# Nanobody variants against a PhiH1 repressor homolog

The nanobody covered a mostly helical, acidic surface of its target, the homolog to phage PhiH1 repressor protein from Halobacteria. Aspartates and glutamates lay there among leucine, valine and tyrosine side chains.

Target sequence: MNDIIDPRPPLPEWILDAYDVILSQGVEPGYHGDAQSVSREQAHDILLSTDELALEAVDVDHALTRLLERGYFYEVDDELRVTTPEN

Starting nanobody: QVQLVETGGGLVQPGGSLRLSCTASGFTFGYYYMNWVRQAPGKGLEWLSGIRIILGTTSYADSVKGRFTISRDNAKNTLYLQMNSLQPDDTAVYFCARRLAGGERGTISSLDYWGQGTQVTVSS

Here is the predicted structure of the unmutated complex.
């Protein structure tokens, strides 16, 4: 009973690491006012500059695409919006 | 510098409970998957549980599922392990450990920084 149930499809661990990093950098309220967000460019730069992840640009693009496909973010006007609130 | 410090170990009777804490410093706690591992006397390391600090998703080894609960408080940089229904076989040194980015869930080899450990002894 001790696992948190997340209805989103599972992702490789290294992509979930990328998600955690983006959210740790402090996403901001977006254009809609009630959702945490970060620009796609900012998320890209955050992931490339985080040595702990050791990602190349193609990896960053892949991670963001997978996070969007699996519903961890949705995108409006180049802003990534968080679809699940953080604790 | 990365530091992990475990507290809360001690002597407890069979059936009892303990709560372990691990205070982290020297890194951004939210980036990581954090883990509890134990080593019983004369035995190898056994991974017990892990949690993604931001997402909050948890995993447990079958040997502790239902009895142990991992949790965290990101604002306090602290990881917890609530241990219930303790048995003599749970006697061990308990370590808090951080996963290297990109490592597989539930593997010992992916853990890059470890605390000094805290002793838990379950005995009548």
């Amino acid at each position: 009973m001790n696992d948190i149930i997340d209805p989103r499809p599972p992702l490789p661990e290294w992509i979930l690491d990328a998600y955690d990093v983006i959210l740790s950098q402090g996403v901001e309220p977006g254009y809609h006012g009630d959702a945490q967000s970060v620009s796609r460019e900012q998320a890209h730069d955050i992931l490339l500059s985080t040595d702990e992840l050791a990602l190349e640009a193609v990896d960053v693009d892949h991670a963001l695409t997978r996070l969007l496909e699996r519903g961890y973010f949705y995108e409006v006007d180049d802003e990534l919006r968080v679809t699940t609130p953080e604790n | 510098q990365v530091q992990l410090v475990e507290t809360g170990g001690g002597l407890v009777q069979p059936g009892g409970s303990l709560r372990l804490s691990c205070t982290a410093s020297g890194f951004t706690f939210g980036y990581y998957y954090m883990n509890w591992v134990r080593q019983a006397p004369g035995k190898g390391l056994e991974w017990l549980s892990g949690i993604r600090i931001i997402l909050g998703t948890t995993s447990y080894a079958d040997s502790v599922k239902g009895r142990f609960t991992i949790s965290r408080d990101n604002a306090k940089n602290t990881l917890y392990l609530q241990m219930n229904s303790l048995q003599p076989d749970d006697t061990a040194v308990y370590f808090c450990a951080r996963r290297l980015a990109g490592g597989e869930r539930g593997t010992i080899s992916s853990l890059d920084y470890w605390g000094q450990g805290t002793q838990v002894t379950v005995s009548s």

All structures and binding effects described here were predicted by computation, and none is an experimental finding. Residues are numbered sequentially along each chain, not by an antibody scheme. Each round was compared with the parent sequence, meaning the best design up to that point.

Round 1. R105V replaced a CDR3 arginine that only grazed target Glu13. The substitution was predicted to make the binder less potent at binding than the parent sequence. No reliable pose emerged, and so faint an original contact did little to explain the loss.

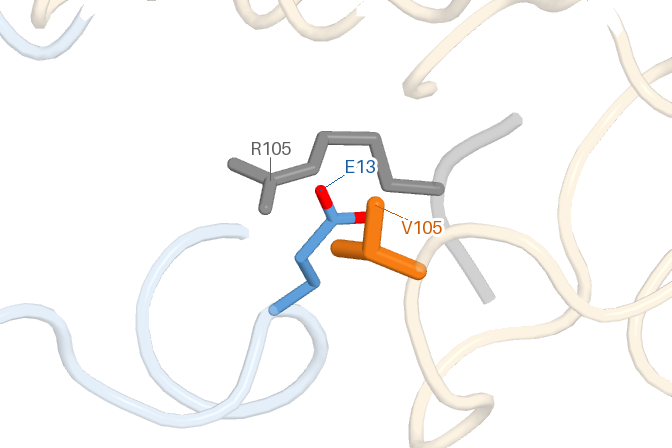
R105V beside target Glu13, with the old side chain in gray, the new one in orange and the target in blue. These views use one predicted model apiece and draw its polar contacts as dashes; a bond that most other predictions lack is treated as absent in the text.

Round 2. Y31I changed a CDR1 tyrosine that lay against target Val21 and Ser24 and hydrogen-bonded to Gln25. Adding it was expected to weaken binding. The variant could not be placed with confidence; a branched isoleucine may have covered this stretch of helix less well than a flat ring.

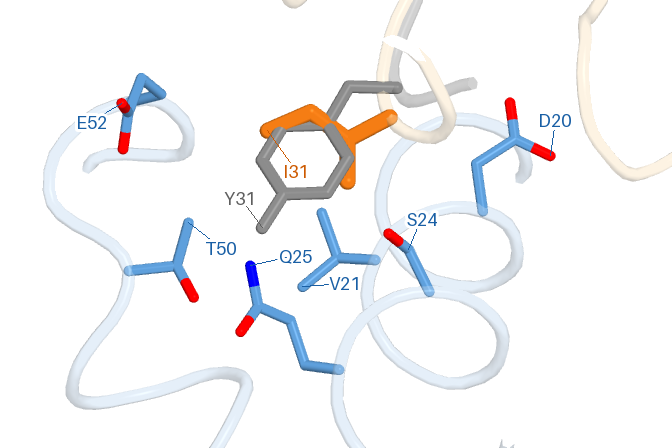
Y31I with target Val21, Ser24 and Gln25.

Round 3. Y31F removed only the hydroxyl from the same tyrosine, the hydrogen-bond partner of target Gln25. It was predicted to be roughly affinity-neutral, and the parent sequence was kept. Phe31 rested on target Val21, Ser24, Gln25 and Glu52, suggesting that the ring mattered more than the hydrogen bond.

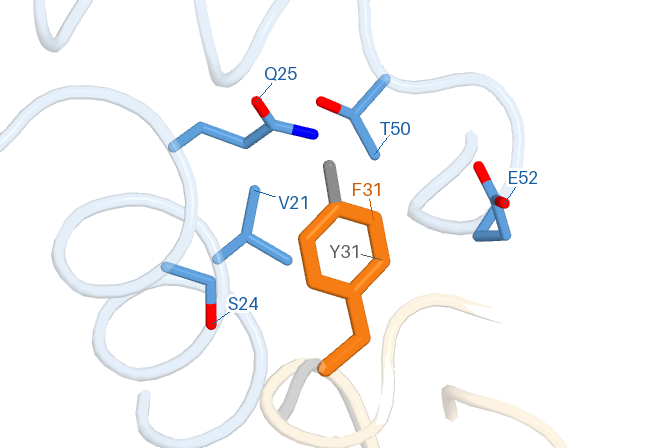
Y31F with target Val21, Ser24, Gln25 and Glu52.

Round 4. A101L enlarged a CDR3 alanine that touched target Leu53. In the model it rendered the binder far more potent at binding, and the variant became the parent sequence. Leu101 reached target Asp17 and Glu52 as well as Leu53, probably filling space between helical segments that a methyl group had left open.

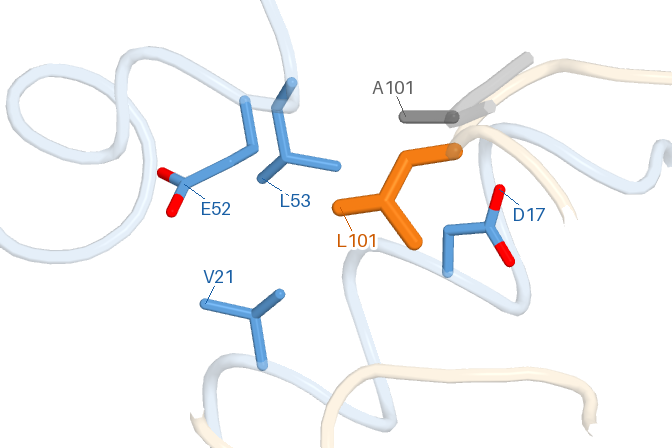
A101L among target Asp17, Val21, Glu52 and Leu53.

Round 5. R52L replaced a CDR2 arginine that formed salt bridges with target Glu13, Asp17 and Asp20, hydrogen-bonded to the Glu13 backbone and leaned on Leu16. Binding was predicted to be far weaker. No dependable pose was found, plausibly because leucine offered the acidic cluster neither charge nor side-chain hydrogen bonds.

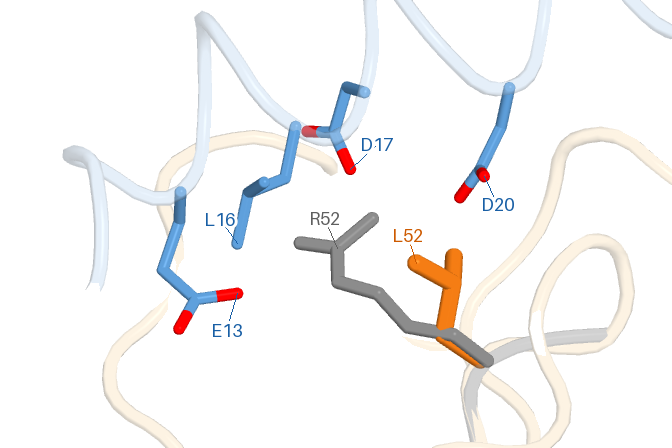
R52L overlaid on the parent pose, with target Glu13, Leu16, Asp17 and Asp20.

Round 6. L55K put a lysine where a CDR2 leucine had nestled against target Tyr19 and Tyr72. The prediction classed it as strongly affinity-reducing. The binding mode was uncertain, but these aromatic rings likely preferred a nonpolar partner, however acidic the wider surface.

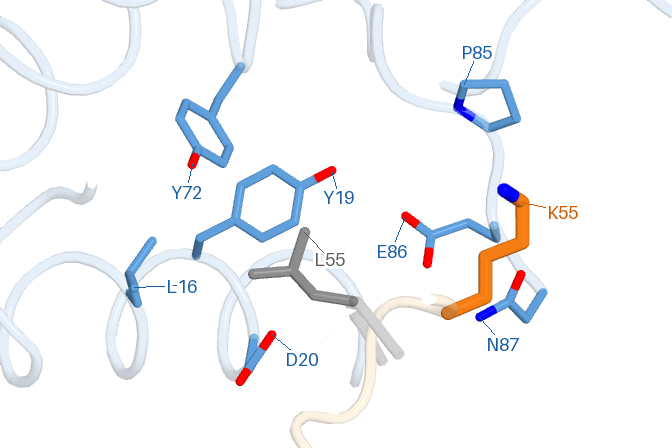
L55K overlaid on the parent pose, near target Tyr19 and Tyr72.

Round 7. Y31I was tried on the parent carrying Leu101, in which Tyr31 touched target Val21, Ser24, Gln25 and Thr50 and hydrogen-bonded to Gln25. The binder was modelled as less potent at binding. Ile31 retained only target Val21, while binder Gly30 lost its hydrogen bond to target Ser24 and binder Ile54 lost contact with target Asp20. The ring thus seemed to steady contacts beyond its own.

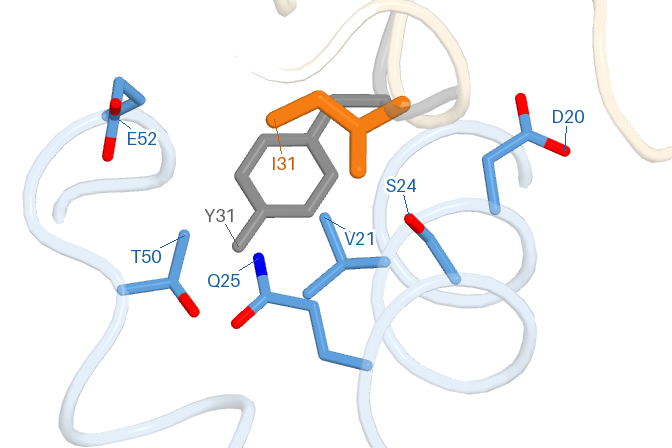
Y31I with target Asp20, Val21, Ser24, Gln25 and Thr50.

Round 8. G30N added a side chain to the CDR1 glycine whose backbone hydrogen-bonded to target Ser24. It was expected to make binding much weaker. The complex had no trustworthy pose; perhaps the loop relied on glycine's small size or backbone freedom to approach the helix.

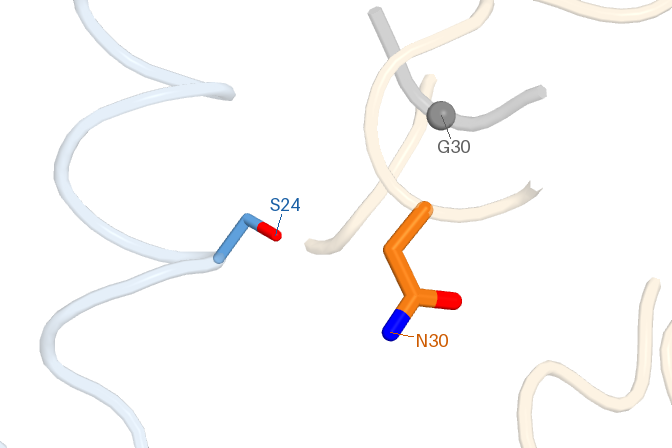
G30N beside target Ser24.

Round 9. R99F replaced a CDR3 arginine that formed a salt bridge with target Asp17. Its computed effect was a large reduction in affinity. No convincing pose remained, and the likeliest cause was the loss of a positive partner for the aspartate.

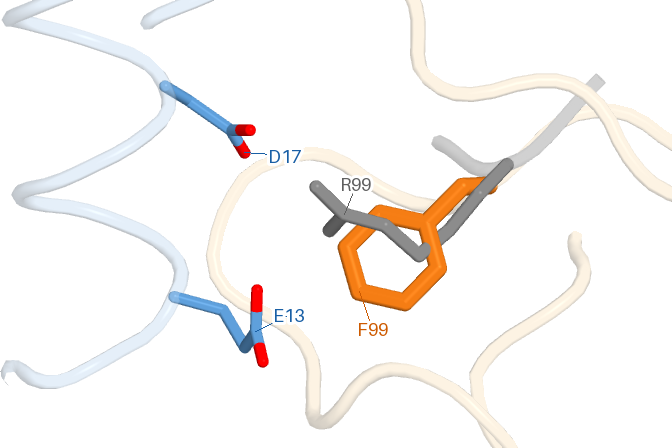
R99F with target Glu13 and Asp17.

Round 10. R52Y/R99W/L101V exchanged the arginines facing target Glu13, Asp17 and Asp20 for aromatics and shortened the leucine on target Asp17, Glu52 and Leu53. Together they were predicted to leave the binder far less potent at binding. New contacts could not be assigned. Lost charge pairing would fit rounds 5 and 9, although no substitution was isolated here.

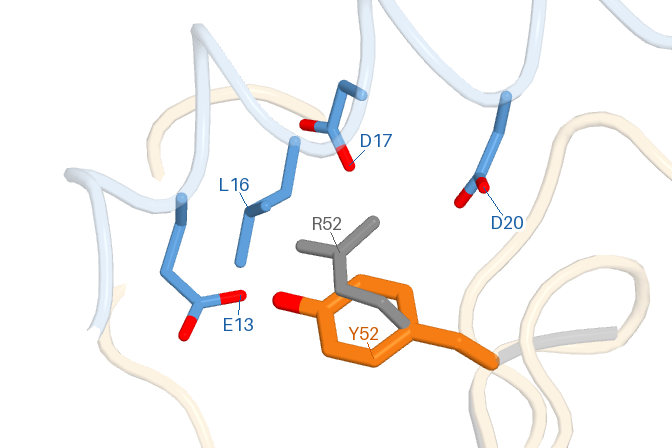
R52Y overlaid on the parent pose, with target Glu13, Leu16, Asp17 and Asp20.

Round 11. Y32F/R52S/L55I altered a CDR1 tyrosine that brushed target Glu52, the arginine at the acidic cluster, and the leucine on target Tyr19 and Tyr72. Adding the set was expected to weaken binding greatly. The pose was unresolved. Losing binder Arg52 may have been enough, so the two conservative changes could not be judged.

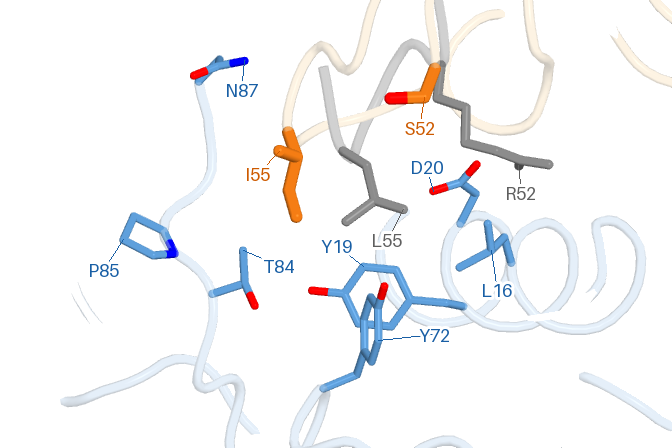
L55I and R52S overlaid on the parent pose, with target Leu16, Tyr19, Asp20 and Tyr72.

Round 12. G30N/I54L/L101F changed the glycine at target Ser24, a CDR2 isoleucine on target Asp20 and Leu23, and the leucine on target Asp17, Glu52 and Leu53. The combination was modelled as strongly affinity-reducing. In a shifted pose, Asn30 and Phe101 kept their predecessors' partners, but Leu54 moved to target Tyr19 and Tyr72. Binder Arg52 and Ile53 gained packing against target Asp20, while Arg52 lost its bond to the target Glu13 backbone and binder Tyr31 left target Thr50. The new shapes may together have seated the loops less well.

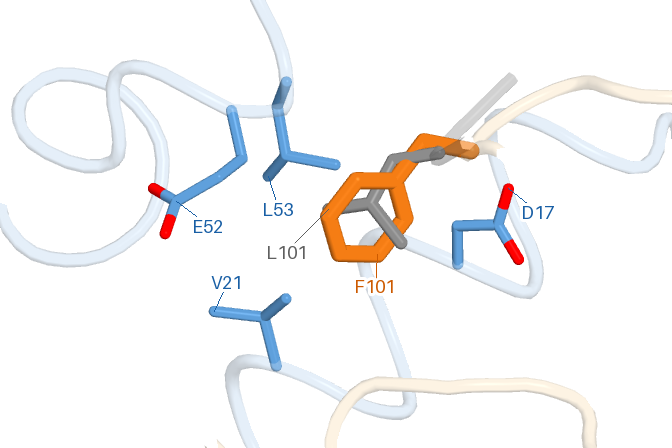
L101F among target Asp17, Val21, Glu52 and Leu53.

Round 13. Y31F/L100R/R105V changed the tyrosine bonded to target Gln25, a CDR3 leucine with no consistent target contact, and an arginine that in this parent lay against target Glu13 and formed a salt bridge with it. The binder was predicted to be more potent at binding and became the parent sequence. Phe31 still covered target Val21, Ser24, Gln25 and Thr50, Val105 touched target Glu13 without the salt bridge, and Arg100 found no lasting partner. These contacts did not explain the gain. Arg100 might have supplied longer-range attraction to the acidic surface, but it was never tested alone, and the other two had been isolated only on the starting design.

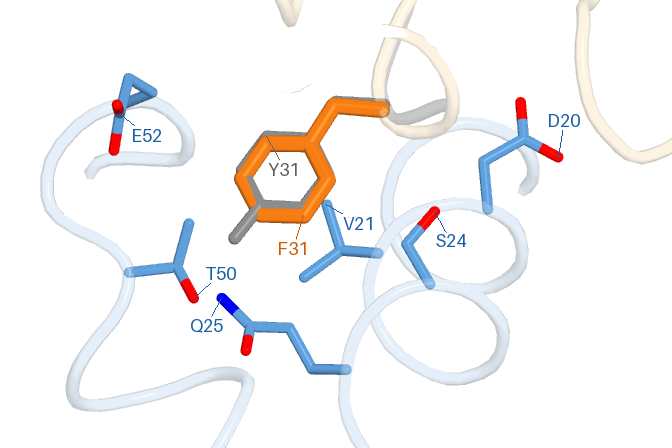
Y31F with target Val21, Ser24, Gln25 and Thr50.

Round 14. I54L/L101A/V105R replaced the isoleucine on target Asp20 and Leu23, the leucine on target Asp17, Glu52 and Leu53, and the valine on target Glu13. Computed binding became far weaker. The binder shifted, with Leu54 meeting target Pro85, Ala101 meeting target Val21 and Arg105 regaining its salt bridge. Binder Gly30 and Arg52 lost their hydrogen bonds to target Ser24 and the Glu13 backbone, respectively, and binder Phe31 left target Thr50. Undoing round 4 probably contributed, though I54L may also have done so.

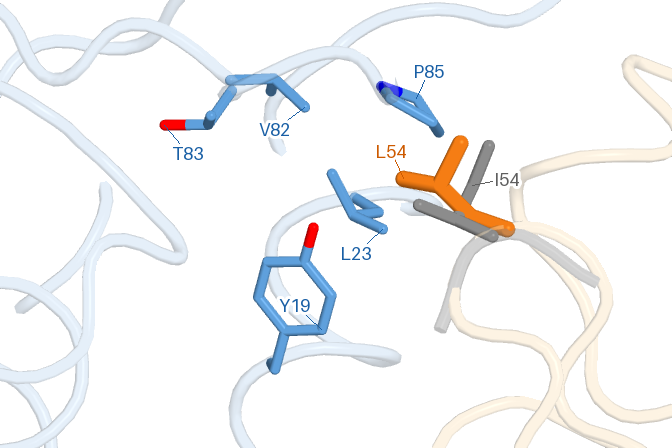
I54L with the old binder overlaid on the new pose, near target Tyr19, Leu23 and Pro85.

Round 15. G30E/Y32V/L101N altered the glycine at target Ser24, the tyrosine skimming target Glu52, and the leucine on target Asp17, Glu52 and Leu53. Predicted affinity fell sharply. No pose was credible. An added negative charge near an acidic target and a polar residue in the leucine's place were both possible causes.

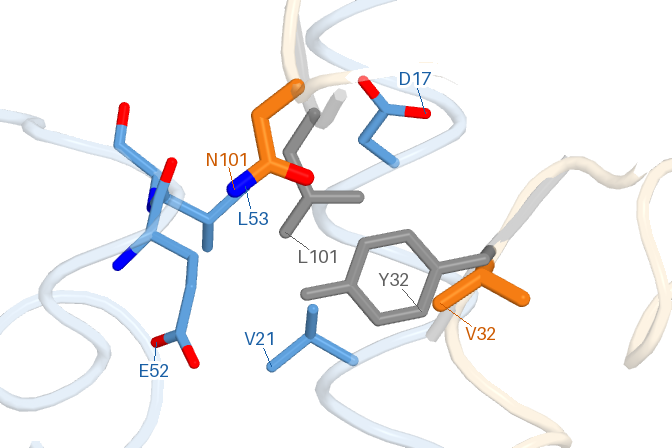
L101N and Y32V overlaid on the parent pose, with target Asp17, Val21, Glu52 and Leu53.

Round 16. R52A/I54H/V105Y replaced the arginine at the acidic cluster, the isoleucine on target Asp20 and Leu23, and the valine on target Glu13. The binder was expected to be far less potent at binding. Like every other variant lacking Arg52, it could not be positioned reliably, which pointed to that loss without clearing the other substitutions.

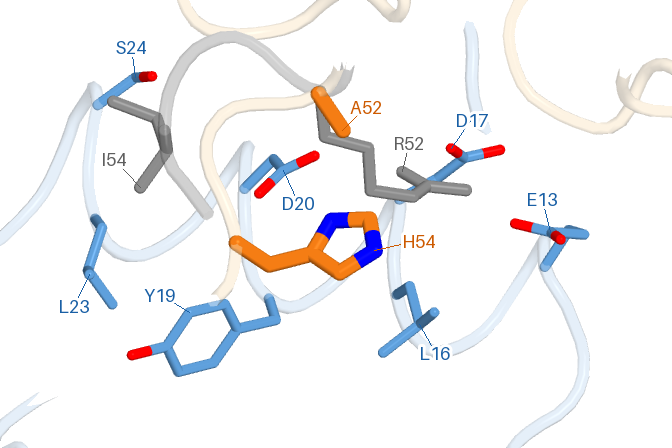
I54H and R52A overlaid on the parent pose, with target Glu13, Asp17, Asp20 and Leu23.

Round 17. L55V shortened the leucine lying on target Tyr19 and Tyr72. Adding it was predicted to make binding much weaker. Val55 touched only target Tyr19, suggesting that this position needed reach as well as nonpolar character.

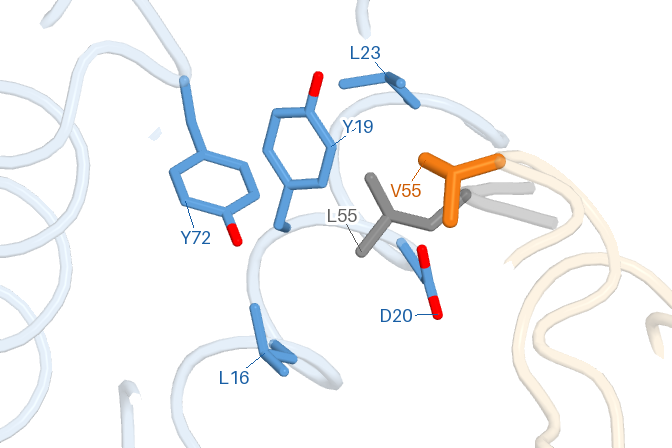
L55V with target Tyr19, Leu23 and Tyr72.

The best design overall came from round 13 and carried Y31F/L100R/A101L/R105V. It was predicted to bind far better than the starting nanobody, through a confidently modelled interface.

Final nanobody: QVQLVETGGGLVQPGGSLRLSCTASGFTFGFYYMNWVRQAPGKGLEWLSGIRIILGTTSYADSVKGRFTISRDNAKNTLYLQMNSLQPDDTAVYFCARRRLGGEVGTISSLDYWGQGTQVTVSS

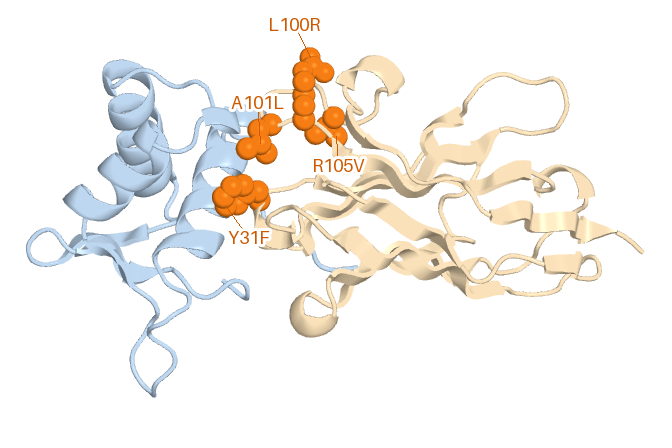
The final complex, with the target in pale blue, the binder in pale orange and side chains that differ from the start as orange spheres.

The predictions favored a binder that paired the target's acidic helix with arginines: Arg52 against target Glu13, Asp17 and Asp20, and Arg99 against target Asp17, which also bonded to the backbone of binder Gly102. Around these they favored nonpolar side chains with enough reach, notably Leu101 across target Asp17, Glu52 and Leu53, and Leu55 across target Tyr19 and Tyr72. In CDR1 they preferred glycine at position 30 and an aromatic ring, with or without a hydroxyl, at 31. Support for binder Ile54, Arg100 and Val105 came only from combinations, and Val105 alone was unfavorable on the starting design. The predictions argued against removing Arg52 or Arg99, enlarging Gly30, giving up the ring at 31, shortening or charging Leu55, and returning position 101 to alanine.